The target is the BRCT domain of the rat DNA repair protein XRCC1.

Target sequence: ELGKILQGVVVVLSGFQNPFRSELRDKALELGAKYRPDWTPDSTHLICAFANTPKYSQVLGLGGRIVRKEWVLDCYRMRRRLPSRRYLM

Starting antibody Fv, with each chain numbered sequentially: VH: QVQLVQSGAEVKKPGASVKVSCKAFGYNFIDHNIHWVRQAPGQGLEWVGWINPRLGVTNYAQKFQGRVTMTRDTSISTAYMELSRLRSDDTAVYYCARVGPGFGELAIWGQGTMVTVSS VL: DIQMTQSPSSVSASVGDRVTIACRASESISMLLNWYQQRPGKAPQLLIYAANRLHSGVPSRFSGSGSGTDFTLTINSLQPEDFATYYCQQAKSLLSTFGGGTKLEIK

In silico complex, binder last:
């Protein structure tokens, strides 16, 4: 069930340009994640292109999980939920 | 159960250094930032800084820059705060605290370590 | 640095009273404000995070409100165990700061 793989995940994106940014967001949504433009009380993961963005620094200081885009892309390609720990930035 | 256990009370002279430890139990130590907060007798809470145990990244309050060093040993799930060139106004209870999931909230606190600096 | 101003610095109240405590930030911190209770001789304990979310195990008589710069902690129907000092903390900046505290005393 593709749409349940990231059920319960709420993503925020940082450092990506369109059209790839939209493609990444759409893949996360297709996997069952929710999307927020900024870090909110229900956010669970920041998907980040590189360190030192303002969102990266904020979320790191807040203790949130910050992962590379490959977490979403690999979950999508392999049709299963992979541990986000392996993708931490 | 999740808890943070700190090293015992210390008495130091001005100019010395102190290193307080904070050992984590009941969770994966590298998954959560550790903050250090102090409280002088009869005073409010004062934030000292934080460390990310996985990366070793730190941030310190400006008044402690150059005097505080936060480190960790992931093999024994322990965070450390070292404060150098101690002054009498560094006398305080020093707490470590674990941040919760993503809002900077300090959900789990150690019992505190009294550091007394007197000549 | 983002400065946090709490008011009042102390308040006297009776069991059963409704008490409000204010916290103001020197600049917008969105909803990244947390509240703590500290009983004498004890470490602080988290009450409310993200301005209005109750921490696990905290009684429902505690509530938080506000966003931006102005925040309020409310205790409805004050109980004997609520006599303590309360602190707000902003987590917007990498350099976090606490308010000066509000001591709640029995009348």
């Amino acid at each position: 069930e593709l749409g349940k793989i990231l059920q319960g995940v709420v993503v925020v994106l940082s450092g990506f340009q369109n059209p790839f940014r939209s493609e990444l967001r759409d893949k996360a949504l297709e996997l069952g994640a929710k999307y927020r433009p900024d870090w909110t009380p229900d956010s669970t993961h920041l998907i980040c292109a590189f360190a030192n963005t303002p969102k990266y620094s904020q979320v790191l200081g807040l203790g949130g999980r910050i992962v590379r885009k490959e977490w979403v892309l690999d979950c999508y390609r392999m049709r299963r939920r992979l541990p986000s720990r392996r993708y931490l930035m | 159960q999740v808890q943070l256990v700190q090293s015992g009370a210390e008495v130091k002279k001005p100019g010395a250094s102190v290193k307080v430890s904070c050992k984590a139990f009941g969770y994966n130590f590298i998954d959560h930032n550790i903050h250090w907060v102090r409280q002088a007798p009869g005073q409010g809470l004062e934030w000292v800084g934080w460390i990310n145990p996985r990366l070793g990244v730190t941030n310190y309050a400006q008044k402690f820059q150059g005097r505080v060093t936060m480190t960790r040993d992931t093999s024994i799930s322990t965070a450390y705060m070292e404060l150098s060139r101690l002054r009498s106004d560094d006398t305080a209870v020093y707490y470590c605290a674990r941040v919760g999931p993503g809002f900077g909230e300090l959900a789990i606190w150690g019992q505190g370590t009294m550091v007394t600096v007197s000549s | 640095d983002i400065q946090m101003t709490q008011s009042p610095s102390s308040v006297s109240a009776s069991v059963g009273d409704r008490v409000t405590i204010a916290c103001r930030a020197s600049e917008s911190i969105s909803m990244l404000l947390n509240w703590y209770q500290q009983r004498p001789g004890k470490a602080p304990q988290l009450l409310i995070y993200a301005a209005n979310r109750l921490h696990s195990g905290v009684p429902s008589r505690f509530s938080g409100s506000g966003s931006g710069t102005d925040f309020t902690l409310t205790i409805n129907s004050l109980q004997p165990e609520d006599f303590a000092t309360y602190y707000c903390q902003q987590a917007k900046s990498l350099l976090s700061t606490f308010g000066g505290g509000t001591k709640l005393e029995i009348k």

All structures and outcomes described here are computed predictions, plausible but not checked by experiment.

What does light-chain Leu94Asn do? This CDR-L3 leucine rests against Ser57 in a target helix.

Result: Predicted affinity is about the same, and the parent sequence, the best design so far, keeps leucine. Asparagine hydrogen-bonds to the Ser57 backbone, but heavy-chain Phe103 loses its backbone bond to target Leu62, and heavy-chain Arg54 comes close to the likewise positive target Arg85. These changes may cancel out.

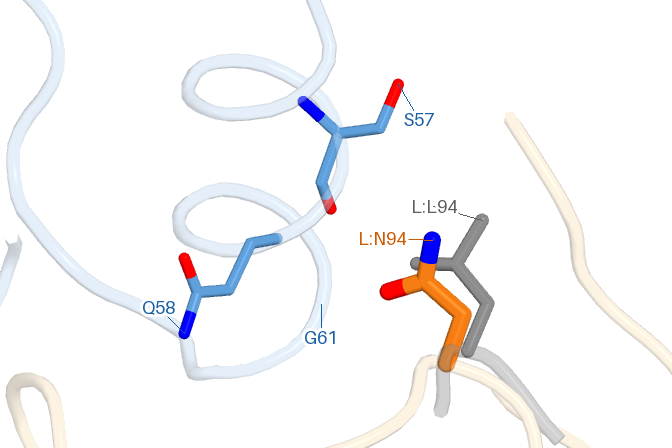
Light-chain Leu94Asn is shown with the old side chain in gray, the new one in orange, and target Ser57, Gln58 and Gly61 in blue. These views use one predicted model apiece and draw its polar contacts as dashes; the description keeps to bonds found in a majority of the models.

How does heavy-chain Asn28Gln fare? The CDR-H1 asparagine only grazes target Arg85.

Result: The mutant comes out level in the prediction and is not kept. The longer amide finds no lasting contact, and there was probably little to lose.

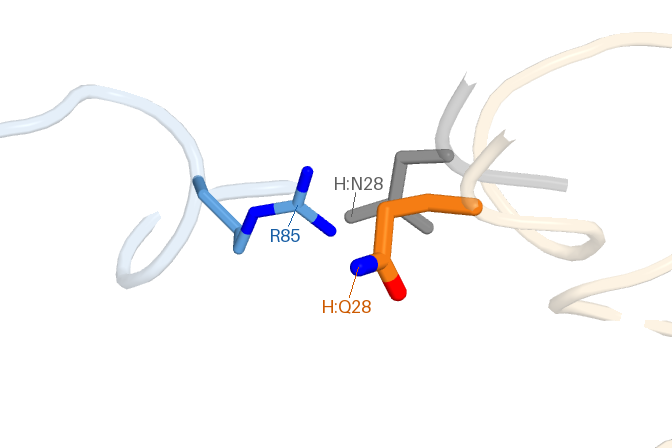
Heavy-chain Asn28Gln is shown with target Arg85.

What happens with heavy-chain Leu55Phe? This CDR-H2 leucine lies against Leu60 on the target helix.

Result: The substitution is expected to reduce affinity, so leucine stays. The mutant cannot be placed reliably on the target, which leaves its contacts unknown. A rigid ring may fit poorly in a space that suits leucine.

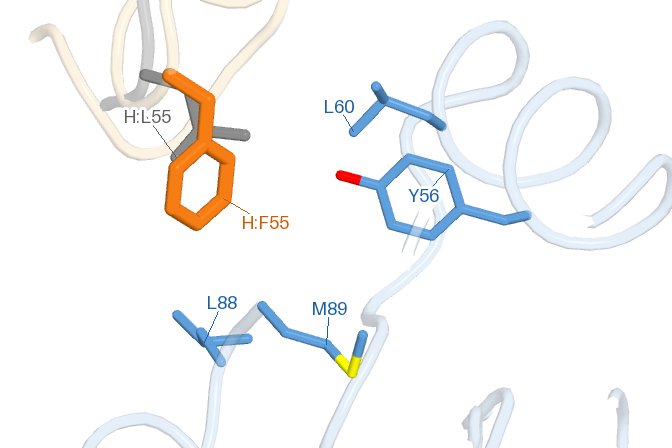
Heavy-chain Leu55Phe appears with target Tyr56, Leu60, Leu88 and Met89.

Does heavy-chain Ile30Val change anything? The CDR-H1 isoleucine makes only a glancing contact with target Arg85.

Result: Predicted binding holds steady, and isoleucine remains. Valine, one carbon smaller, has no consistent contact with the target, suggesting that the original touch contributes little.

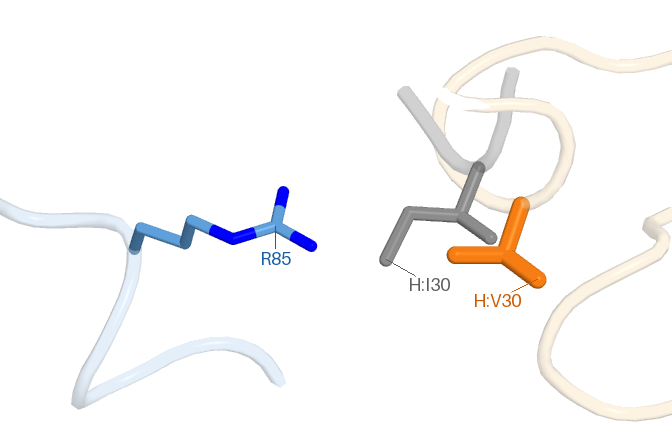
Heavy-chain Ile30Val is drawn with target Arg85.

What is the effect of heavy-chain Gly104Pro? The backbone of this CDR-H3 glycine hydrogen-bonds to the backbone of target Leu62.

Result: The mutant is a far poorer predicted binder and is dropped. No dependable bound structure emerges. Proline lacks an amide hydrogen and restricts the backbone, so it could disrupt both the bond and the shape of the loop.

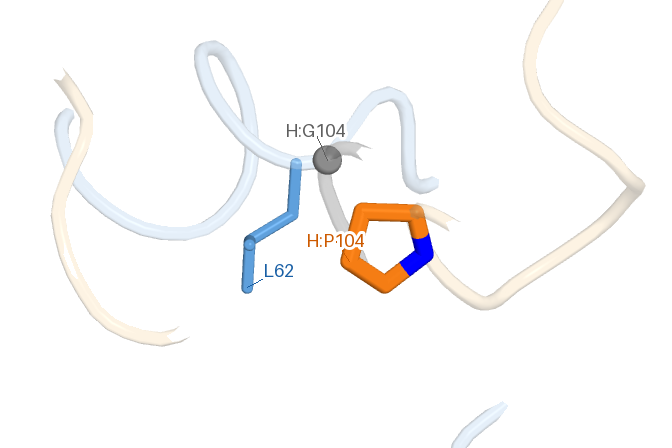
Heavy-chain Gly104Pro is shown with target Leu62.

What about heavy-chain Phe103Glu? This CDR-H3 phenylalanine lays its ring against Pro41 in a target loop and shares a backbone hydrogen bond with target Leu62.

Result: This mutant comes out far behind in the prediction, and phenylalanine stays. Its binding geometry is uncertain. A likely cost is replacing a broad nonpolar surface with a charge that is hard to bury against proline.

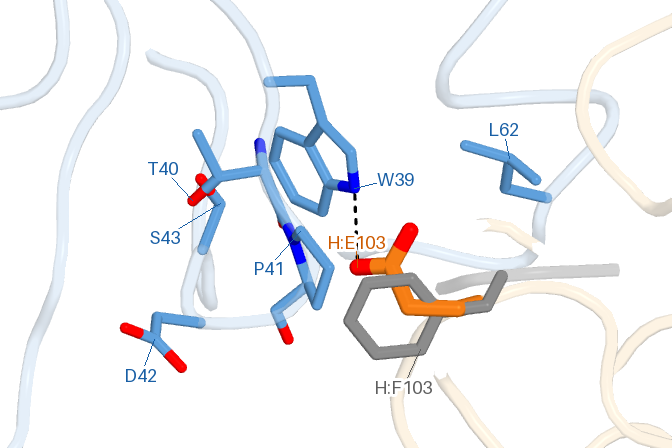
Heavy-chain Phe103Glu appears with target Trp39 through Ser43 and Leu62.

How does heavy-chain Phe103Tyr compare with the parent sequence? It adds a hydroxyl to the ring that covers target Pro41.

Result: Expected affinity is essentially unchanged, so the substitution is not adopted. Tyrosine preserves the Pro41 packing and the Leu62 backbone bond, and adds a hydrogen bond to the backbone of target Thr40. The ring seems to be what matters, while the new bond may only repay the cost of taking the hydroxyl out of water.

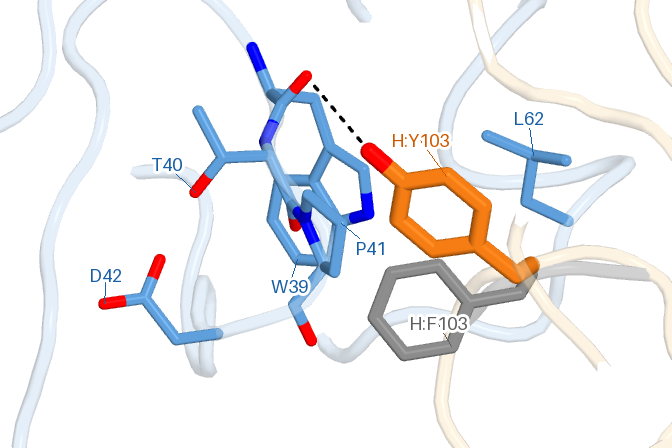
Heavy-chain Phe103Tyr appears with target Trp39 through Asp42 and Leu62.

What follows from light-chain Ala91Val? The small CDR-L3 alanine just reaches target Leu62.

Result: The substitution is expected to enhance affinity and joins the parent sequence. Valine packs against Leu62, its two extra methyl groups probably filling spare room beside that hydrophobic side chain.

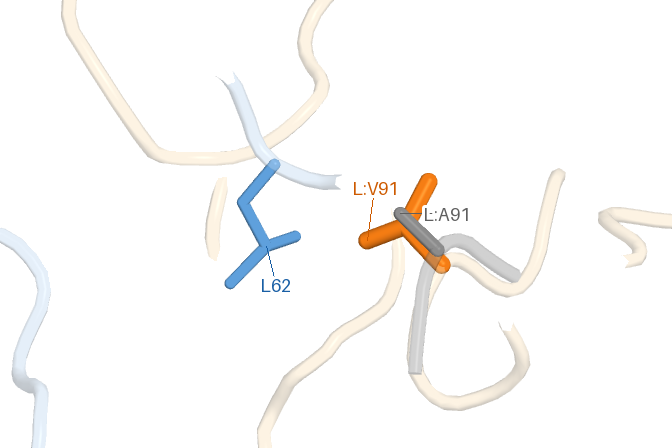
Light-chain Ala91Val is shown with target Leu62.

How does light-chain Leu32Tyr affect binding? This CDR-L1 leucine also sits against target Leu62.

Result: The mutant is a better predicted binder and becomes the parent sequence. Tyrosine keeps the Leu62 contact and hydrogen-bonds to the backbone of target Trp39, while neighboring light-chain Met31 now meets target Pro41. The benefit plausibly comes from a side chain that can pack on the helix and also reach the loop with a polar tip.

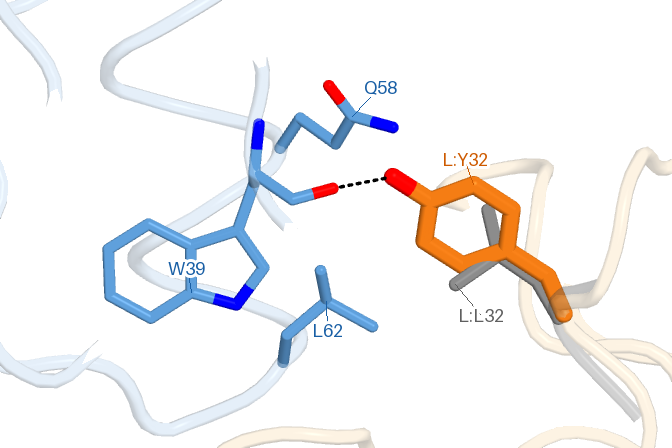
Light-chain Leu32Tyr is drawn with target Trp39, Gln58 and Leu62.

What does heavy-chain Arg54Lys do? The CDR-H2 arginine leans on Leu88, near the end of the target chain.

Result: Lysine comes out behind in the prediction, so arginine is retained. The charge is the same, but lysine only brushes Leu88. Arginine's longer reach and flat end probably offer more surface for packing.

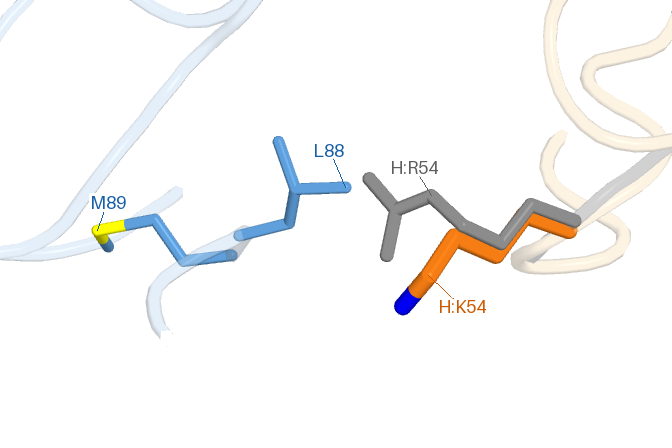
Heavy-chain Arg54Lys is shown with target Leu88 and Met89.

Does heavy-chain Asn28Thr make a difference? In the parent sequence, this asparagine still only skims target Arg85.

Result: The prediction is a near tie, and asparagine stays. Like glutamine, threonine makes no persistent contact, which fits a position on the fringe of the interface.

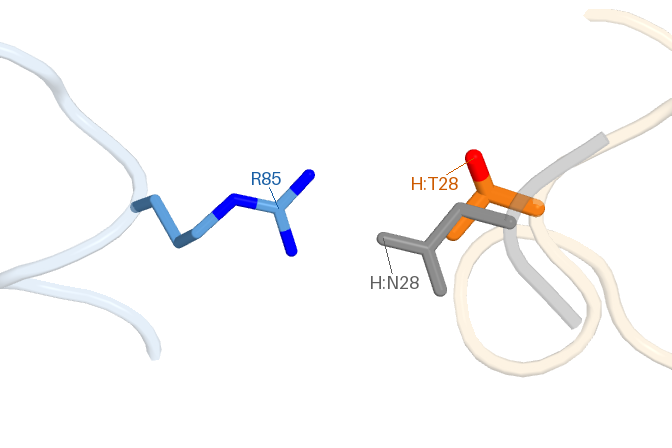
Heavy-chain Asn28Thr appears with target Arg85.

What happens with heavy-chain Gly102Tyr? This CDR-H3 glycine uses its backbone to hydrogen-bond to target Trp39.

Result: The mutant is a poorer predicted binder and is set aside. The bond disappears, and tyrosine makes only faint contact with target Trp39 and Pro41. Accommodating the ring may shift the backbone out of bonding position.

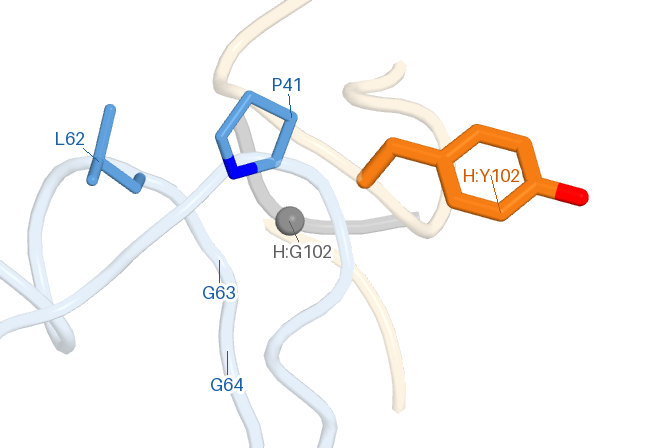
Heavy-chain Gly102Tyr is drawn with target Pro41, Leu62, Gly63 and Gly64.

How does heavy-chain Trp50Tyr fare? The CDR-H2 tryptophan spans target Leu60 and Gly61.

Result: No real change in affinity is predicted, and tryptophan remains. Tyrosine loses the Leu60 contact but still covers Gly61. A smaller ring may suffice because glycine leaves the helix backbone open to a flat partner.

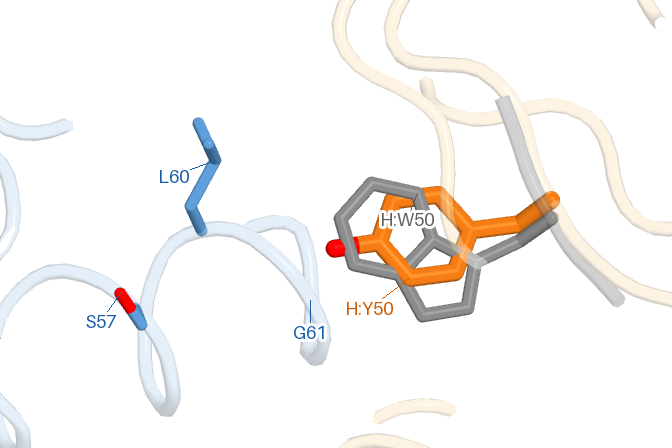
Heavy-chain Trp50Tyr is shown with target Ser57, Leu60 and Gly61.

What is the effect of light-chain Tyr32His? The tyrosine bonds to the backbone of target Trp39 and presses against target Leu62.

Result: Histidine is expected to reduce affinity, so tyrosine carries on. The Trp39 bond is lost, leaving only marginal contacts with target Gln58 and Leu62. The smaller, more polar ring seems unable to do either of tyrosine's jobs.

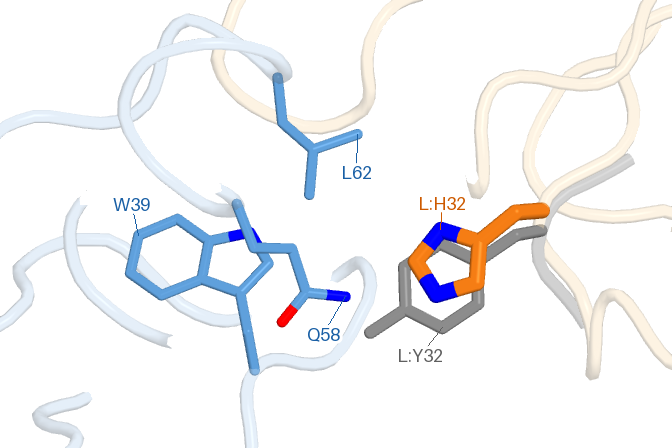
Light-chain Tyr32His appears with target Trp39, Gln58 and Leu62.

What about light-chain Arg53Ser? This CDR-L2 arginine lies against target Pro41.

Result: The mutant falls behind the parent sequence in the prediction and is not kept. Serine has no stable contact with the target, probably because it is too short to reach the proline.

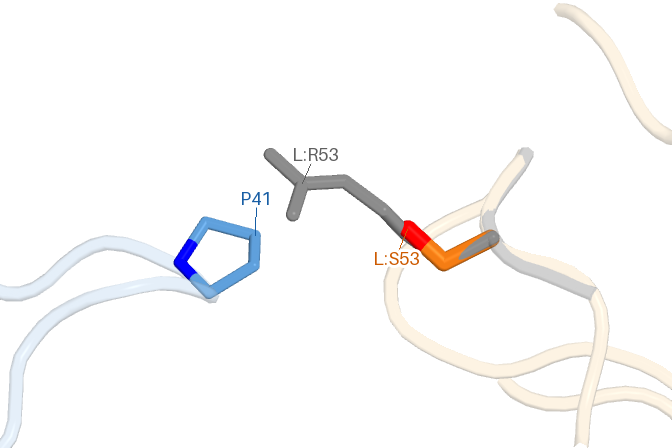
Light-chain Arg53Ser is drawn with target Pro41.

How does heavy-chain Gly104Thr compare with the parent sequence? It puts a branched side chain on the CDR-H3 residue whose backbone pairs with that of target Leu62.

Result: A large loss of affinity is predicted, and glycine stays. The bound arrangement is too uncertain to read contacts from. Threonine has the amide hydrogen that proline lacks, so the shared problem may be a lack of room or a backbone shape that only glycine adopts easily.

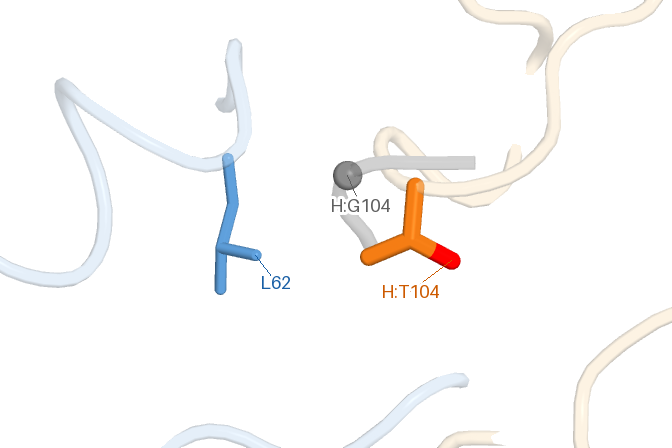
Heavy-chain Gly104Thr is shown with target Leu62.

What does heavy-chain Pro101Ile do? This CDR-H3 proline has only a slight contact with target Gly63.

Result: The mutant comes out ahead in the prediction and becomes the parent sequence. Isoleucine merely grazes target Pro41, so its own contacts do not explain the gain. Elsewhere, heavy-chain Asn33 now packs against target Gly63, and heavy-chain Asn52 against target Leu60. Removing proline's constraint may let the neighboring loops settle closer.

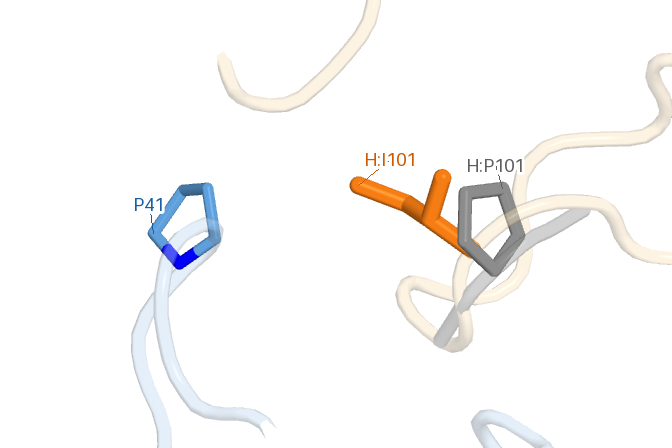
Heavy-chain Pro101Ile appears with target Pro41.

The best design overall combines light-chain Leu32Tyr/Ala91Val with heavy-chain Pro101Ile. It is a far better predicted binder than the starting antibody, and its interface is modelled with confidence.

Final sequence: VH: QVQLVQSGAEVKKPGASVKVSCKAFGYNFIDHNIHWVRQAPGQGLEWVGWINPRLGVTNYAQKFQGRVTMTRDTSISTAYMELSRLRSDDTAVYYCARVGIGFGELAIWGQGTMVTVSS VL: DIQMTQSPSSVSASVGDRVTIACRASESISMYLNWYQQRPGKAPQLLIYAANRLHSGVPSRFSGSGSGTDFTLTINSLQPEDFATYYCQQVKSLLSTFGGGTKLEIK

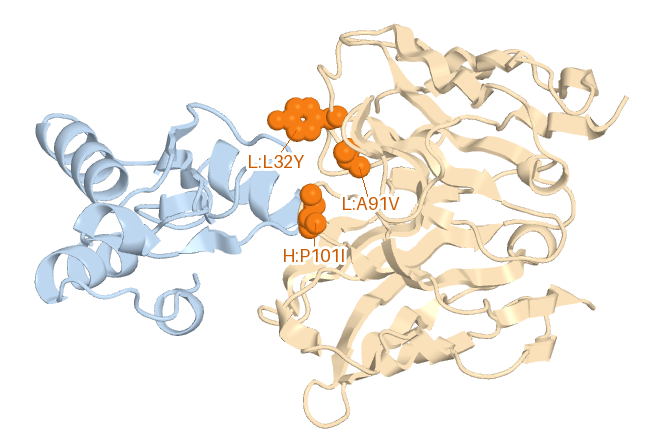
The whole final complex is shown with the target in pale blue, the binder in pale orange, and side chains that differ from the start as orange spheres.

The predictions favor a binder that covers two patches on this target: the helix around Leu60 to Leu62, and the loop from Trp39 to Pro41. Target Leu62 suits a compact hydrophobic valine at light-chain position 91 and a tyrosine at light-chain position 32, which also hydrogen-bonds to target Trp39 and Gln58 in the final model. Target Pro41 suits an aromatic ring at heavy-chain position 103 and the long side chain of light-chain Arg53. In CDR-H3, glycine is preferred at positions 102 and 104, where the backbone does the bonding, and isoleucine is preferred to proline at 101.

Elsewhere on the heavy chain, the predictions favor Leu55 against target Leu60, tryptophan or tyrosine at position 50 over target Gly61, and Arg54 against target Leu88. Heavy-chain Asp31 forms a salt bridge with target Arg85 and heavy-chain Asn33 bonds to the helix backbone, though no mutant tests either.

The changes predicted to cost most are proline or threonine at heavy-chain position 104 and glutamate at 103. Also best avoided are bulky rings at heavy-chain positions 55 and 102, and shorter replacements for light-chain Tyr32 or either packing arginine. The substitutions tried at heavy-chain positions 28 and 30 and light-chain position 94 make little difference, and an extra hydrogen bond alone does not guarantee a better predicted binder.